# Side-chain substitutions in a minibinder against a Streptomyces acyl carrier protein

The target is an acyl carrier protein from Streptomyces: MNDERTAPTGPTAEAEVLAQVLEMIGAVLGEPVEDFHDGEVGRETLLHEDLDMVSIDFADLGGRLATAYGERVNMAEYFAELDLSQLMYLTVGDLVDHVVSCLQGDAAGTAGHRT

The starting design is a minibinder of 94 residues: SSGYSYEKEAIREKDGTVSLYVDFFKDGKKVAQHISFYGLTDKMLEELLKTMEYKISRADIIEETLKNLPNPPQLVAAVFKVAAKMKLFKLLNQ

The site is mostly helical. One stretch of the target, from S55 through I56, A59, D60 and G63 to R64, meets the binder's first helix, the following loop and the early turns of its second helix. That second helix continues past target F79 and A80 to a nonpolar patch made of L84, L87, M88 and Y89.

All structures here are predicted, and each verdict on binding is computed from them rather than measured.

## The third strand and the first helix

The first variant, I35Q, ranks better than the starting design. Position 35 is on the binder's third strand, and neither the isoleucine nor the glutamine holds a consistent contact with the target in these models, so the contacts do not explain the gain. An amide is generally more comfortable in water than a branched hydrocarbon, though whether that matters here is uncertain. This variant becomes the working design, the one on which the next substitution is made.

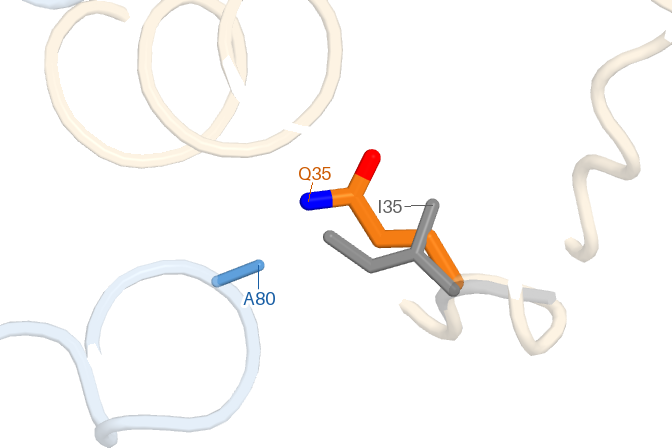
Binder substitution I35Q near target A80, with the old side chain in gray, the new one in orange and the target in blue. These views use one predicted model apiece and draw its polar contacts as dashes; the text goes by what most predictions agree on, which may be fewer bonds.

T65K, in the first helix, is predicted to be beneficial. The threonine rests against target I56, and so does the lysine, whose methylene chain can serve as a packing surface. Its positive charge may also suit a neighborhood containing target D57 and D60, but that is an inference, since no salt bridge appears. K65 is carried forward.

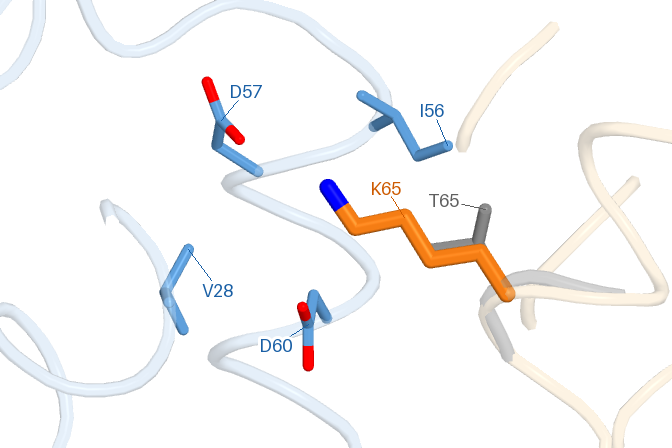
T65K on the binder, with target V28, I56, D57 and D60.

## The far end of the second helix

Enlarging an aromatic ring with F89W is predicted to be neutral. Binder F89 already lies across target L84, M88 and Y89. Tryptophan keeps those partners and reaches target S85, while binder P70 picks up target A66 elsewhere. Phenylalanine seems to cover the useful part of this patch already, and it stays in the working design.

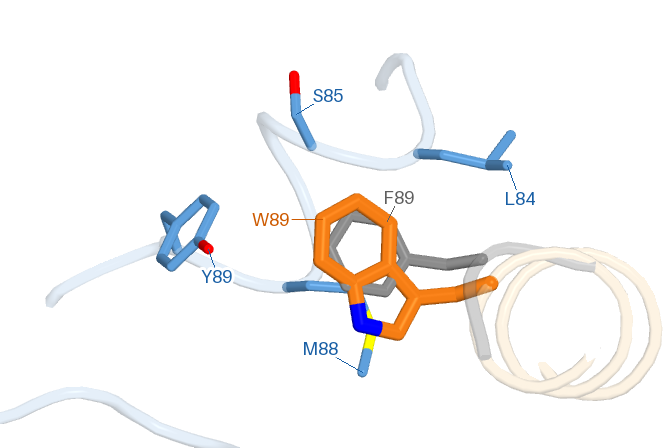
F89W beside target L84, S85, M88 and Y89.

A turn farther along, L92F leaves the ranking about where it was. The leucine only grazes target L84, whereas the phenylalanine settles against it. Because binder K85, L88 and F89 already surround that target side chain, another partner may have little left to bury. The working design keeps L92.

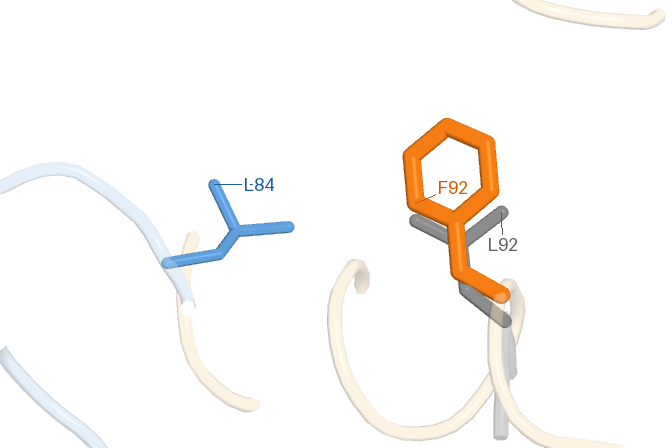
Binder substitution L92F and target L84.

## The loop and the central packing face

L69E, in the loop between the helices, is predicted to be severely damaging. The leucine lies over target D60, G63 and R64, and with glutamate in its place the complex can no longer be modelled with confidence. Target R64 might look like a partner for an acid, but the carboxylate would also be close to D60 and partly shielded from water against G63. Repulsion and the cost of desolvation are plausible causes, though there is no reliable structure to check them against. L69 is retained.

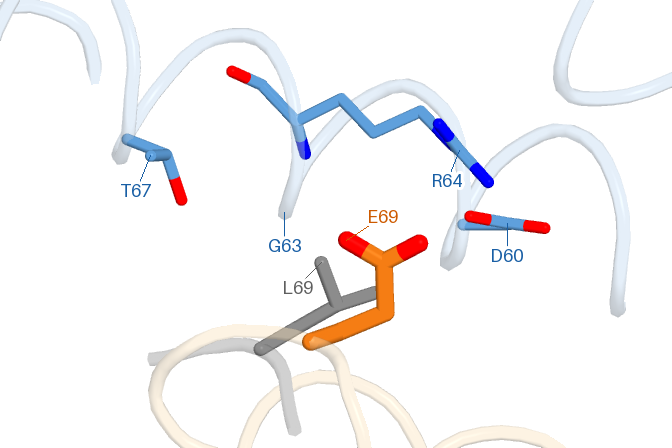
L69E laid onto the earlier design's pose, with target D60, G63, R64 and T67.

Early in the second helix, L75D ranks far worse than the working design. Binder L75 covers target G63, where the absence of a side chain leaves the helix backbone open to a close nonpolar approach. The aspartate variant has no dependable placement on the target. A short, charged side chain would probably fail to fill that space while also giving up some of its water, so the leucine stays.

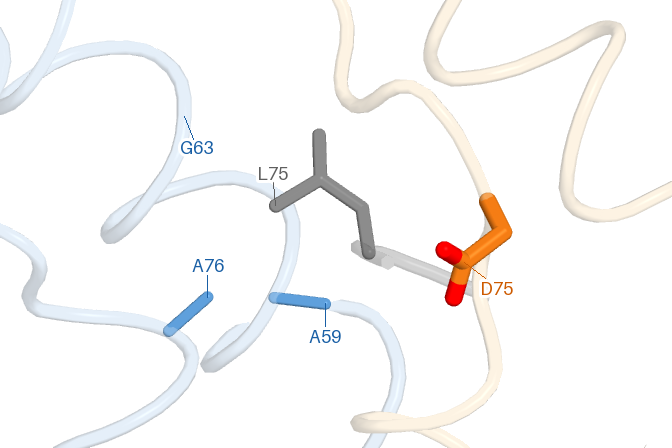
L75D superimposed on the earlier design's pose, alongside target A59, G63 and A76.

Two turns on, V82K is predicted to weaken binding sharply. The valine sits against target S55 and F79, in the middle of the interface, and the prediction finds no convincing arrangement for the lysine variant. The likely difficulty is that a long side chain ending in a charge has neither room nor access to solvent here. The substitution is dropped.

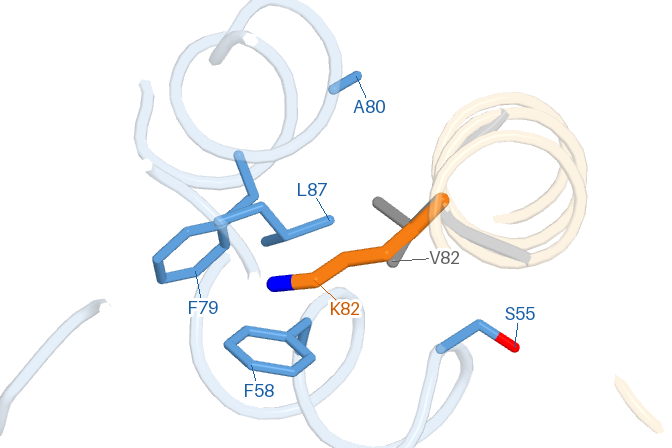
V82K placed on the earlier design's pose, among target S55, F58, F79, A80 and L87.

Between those two positions, A78L is predicted to be advantageous. The alanine reaches only target A76, while leucine spans A59, A76, F79 and A80, bridging the two helical stretches of the site. Nearby, binder Q74 now meets target A76 and binder L75 meets target A59. There are losses too: binder K81 gives up its packing against target A80 and a salt bridge to target E81, and binder V82 loses target F79. The reasonable reading is that filling a nonpolar space outweighs those losses. L78 joins Q35 and K65 in the working design.

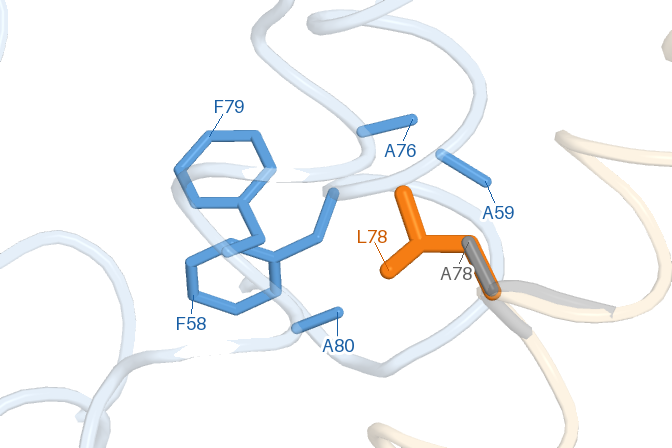
A78L with target F58, A59, A76, F79 and A80.

## The junction of the first helix and the loop

The prediction for L66K is strongly deleterious. Near the end of the first helix, the leucine leans on target A59 and D60; the lysine variant yields no trustworthy model of the complex. A nearby acid is apparently not enough to pay for replacing a packed hydrocarbon with a charge. Compare binder position 65, immediately next door, where lysine ranks better. Successive residues of a helix point about a hundred degrees apart, so they can face very different surroundings. L66 remains.

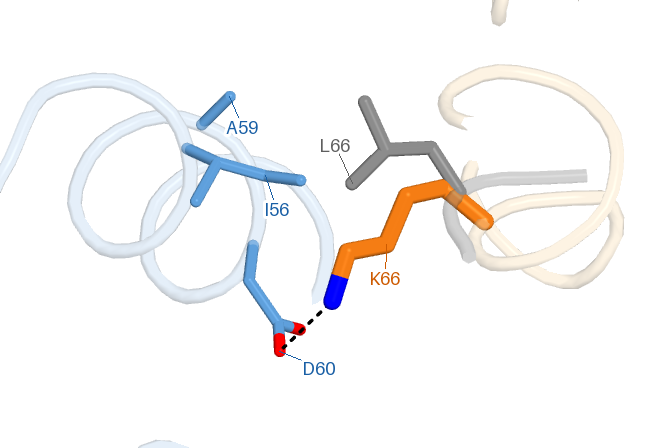
L66K next to target I56, A59 and D60.

In the loop, P70K is predicted to be tolerated, with no real change in rank. The proline contacts target G63, A66 and T67, whereas lysine merely brushes T67, and binder L75 also loses target A59. That this packing can go at no evident cost suggests that position 70 is a forgiving part of the rim. With nothing gained, the working design keeps proline.

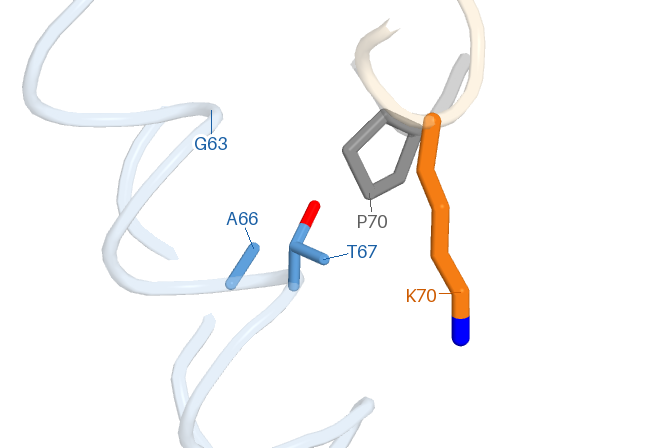
P70K in the binder loop, with target G63, A66 and T67.

## Along the second helix and the adjoining loop

K81I, midway along the second helix, is predicted to strengthen binding. In the working design the lysine makes only glancing contact with target A80, and isoleucine packs properly against it. The effect extends to neighboring parts of the binder: Q33 gains a hydrogen bond to target E81, and Q35 gains one to the backbone of target A80. On the other side of the site, binder L66 takes over contact with target I56 from binder I62. The benefit could come from the isoleucine's own packing, the new polar contacts or both. I81 is carried forward.

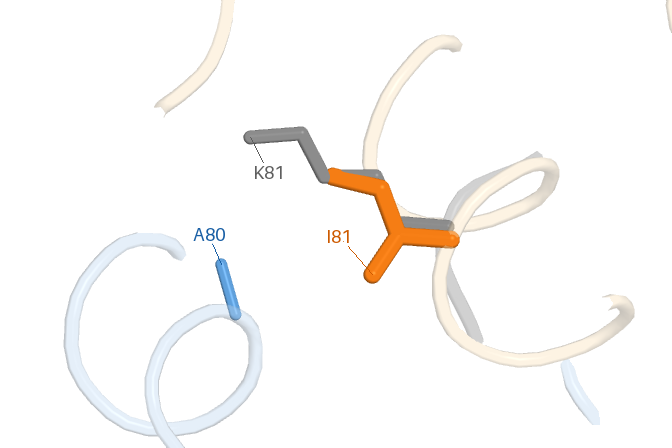
Binder substitution K81I beside target A80.

Back in the loop, L69H ranks about level with the working design. Histidine preserves the leucine's packing against target G63 and R64 and turns the D60 contact into a hydrogen bond, while binder P70 loses target G63 and T67. So this position need not be strictly hydrophobic. Taken with L69E, the result suggests that it accepts a side chain that covers the surface and is compatible with target D60, as a hydrogen-bond donor can be and a second acid is unlikely to be. Leucine stays, since histidine brings no advantage.

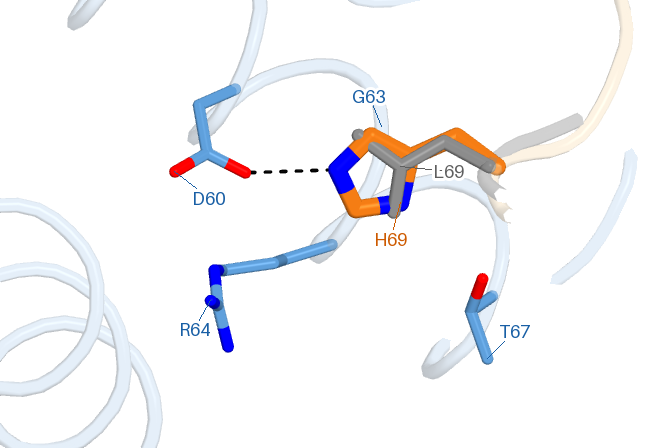
L69H with target D60, G63, R64 and T67.

With L78Y, the ranking becomes far worse. Tyrosine keeps the leucine's contacts with target A76 and A80 and adds E77, but it no longer reaches A59 or F79. Binder Q35 loses its hydrogen bond to the target A80 backbone, binder P70 loses target A66, and contact with target I56 passes from binder L66 back to I62. The long, rigid ring seems unable to occupy the space leucine fills, and may shift the binder as a result. Alanine, leucine and tyrosine together point to a nonpolar recess of limited size. The working design holds on to L78.

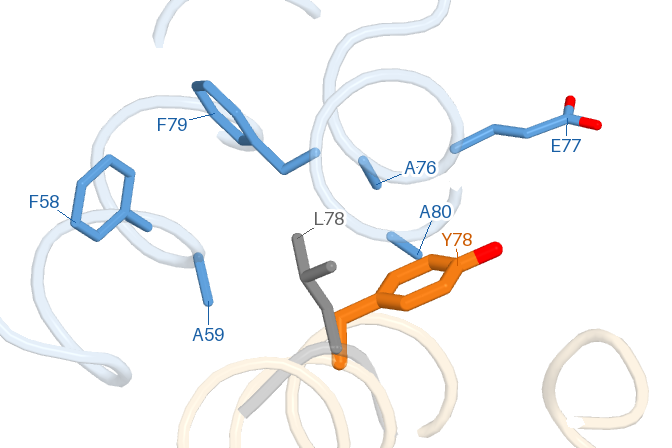
L78Y among target F58, A59, A76, E77, F79 and A80.

At the start of the second helix, Q74E is predicted to be neutral. Glutamine and glutamate have nearly the same shape, and both rest on target A76. The new charge presumably stays in water at this edge, which would explain the contrast with aspartate at the adjacent binder position 75. Q74 is kept.

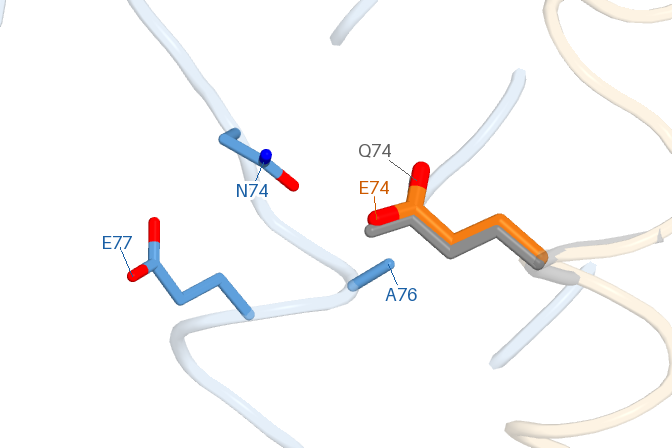
Binder substitution Q74E, with target N74, A76 and E77.

Toward the other end of that helix, K90H makes no appreciable difference to the rank. The lysine skims target H48, and histidine is similarly tentative with H48 and M88. Neither engages the target firmly, so the position probably contributes little, and the substitution is not taken forward.

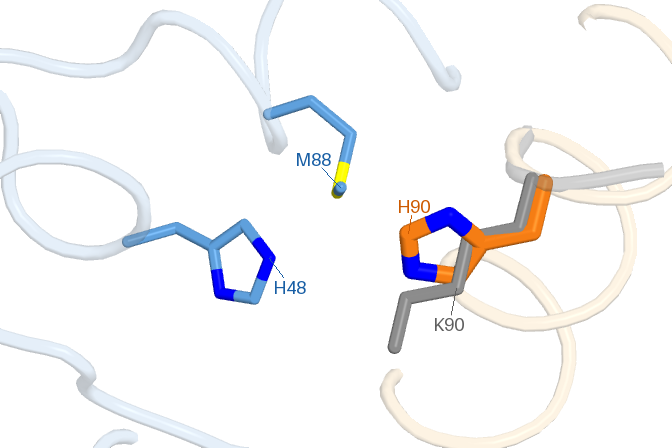
K90H near target H48 and M88.

K85L, also in the second helix, is predicted to weaken binding. The lysine does two jobs: its aliphatic stem lies along target L84 and L87, and its amino group hydrogen-bonds to the backbone of target A80 and L82. Leucine maintains the packing but cannot make the hydrogen bonds, which is the likely reason for the decline. Carbonyls at the end of a helix often lack partners and suit a positively charged donor. Unlike the loosely engaged lysine replaced at binder position 81, this one has a specific polar role, and it stays.

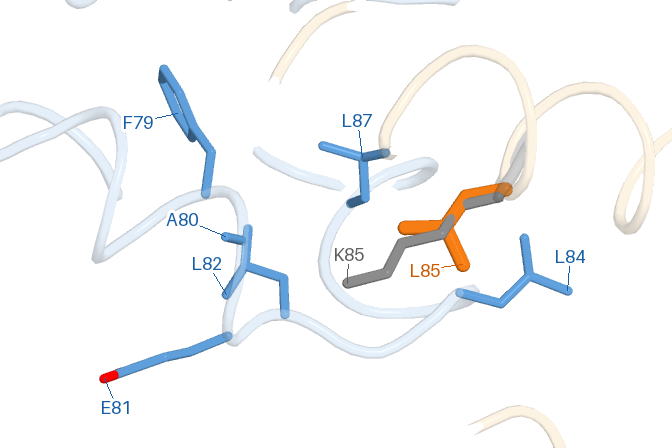
K85L with target F79, A80, E81, L82, L84 and L87.

## The interface as a whole

The best design of the series carries I35Q/T65K/A78L/K81I. It ranks far better than the start, and its interface is predicted with confidence.

Its sequence is: SSGYSYEKEAIREKDGTVSLYVDFFKDGKKVAQHQSFYGLTDKMLEELLKTMEYKISRADIIEEKLKNLPNPPQLVALVFIVAAKMKLFKLLNQ

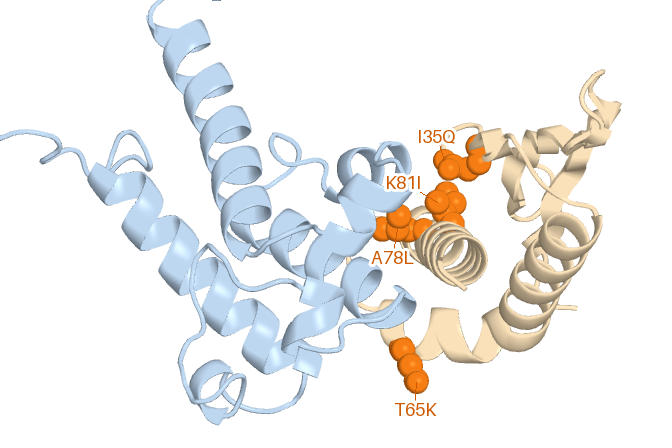
The whole final complex, with the target in pale blue, the binder in pale orange and the side chains that differ from the start as orange spheres.

The predictions favor an aliphatic center on the binder, with L66, L75, L78 and V82 covering the target from S55, F58, A59 and G63 across to F79 and A80. Leucine suits position 78 better than either alanine or tyrosine, and isoleucine is preferred to lysine at 81. Position 69 accepts leucine or histidine. Binder V79, M86 and L88 extend the modelled packing, although no variant tests them, and either phenylalanine or tryptophan at 89 serves the patch around target L84 and M88.

Around that center, the favored polar residues are lysine at binder 85 and glutamine at 35, both hydrogen-bonded to the target backbone in the final model, along with lysine at 65. Binder Q33 also reaches target E81, though its contribution is untested. The substitutions tried at binder positions 70, 74, 90 and 92 offer no predicted gain. What the predictions argue against is an acid at 69 or 75, a lysine at 66 or 82, a ring as large as tyrosine at 78, and the loss of the hydrogen-bond donor at 85.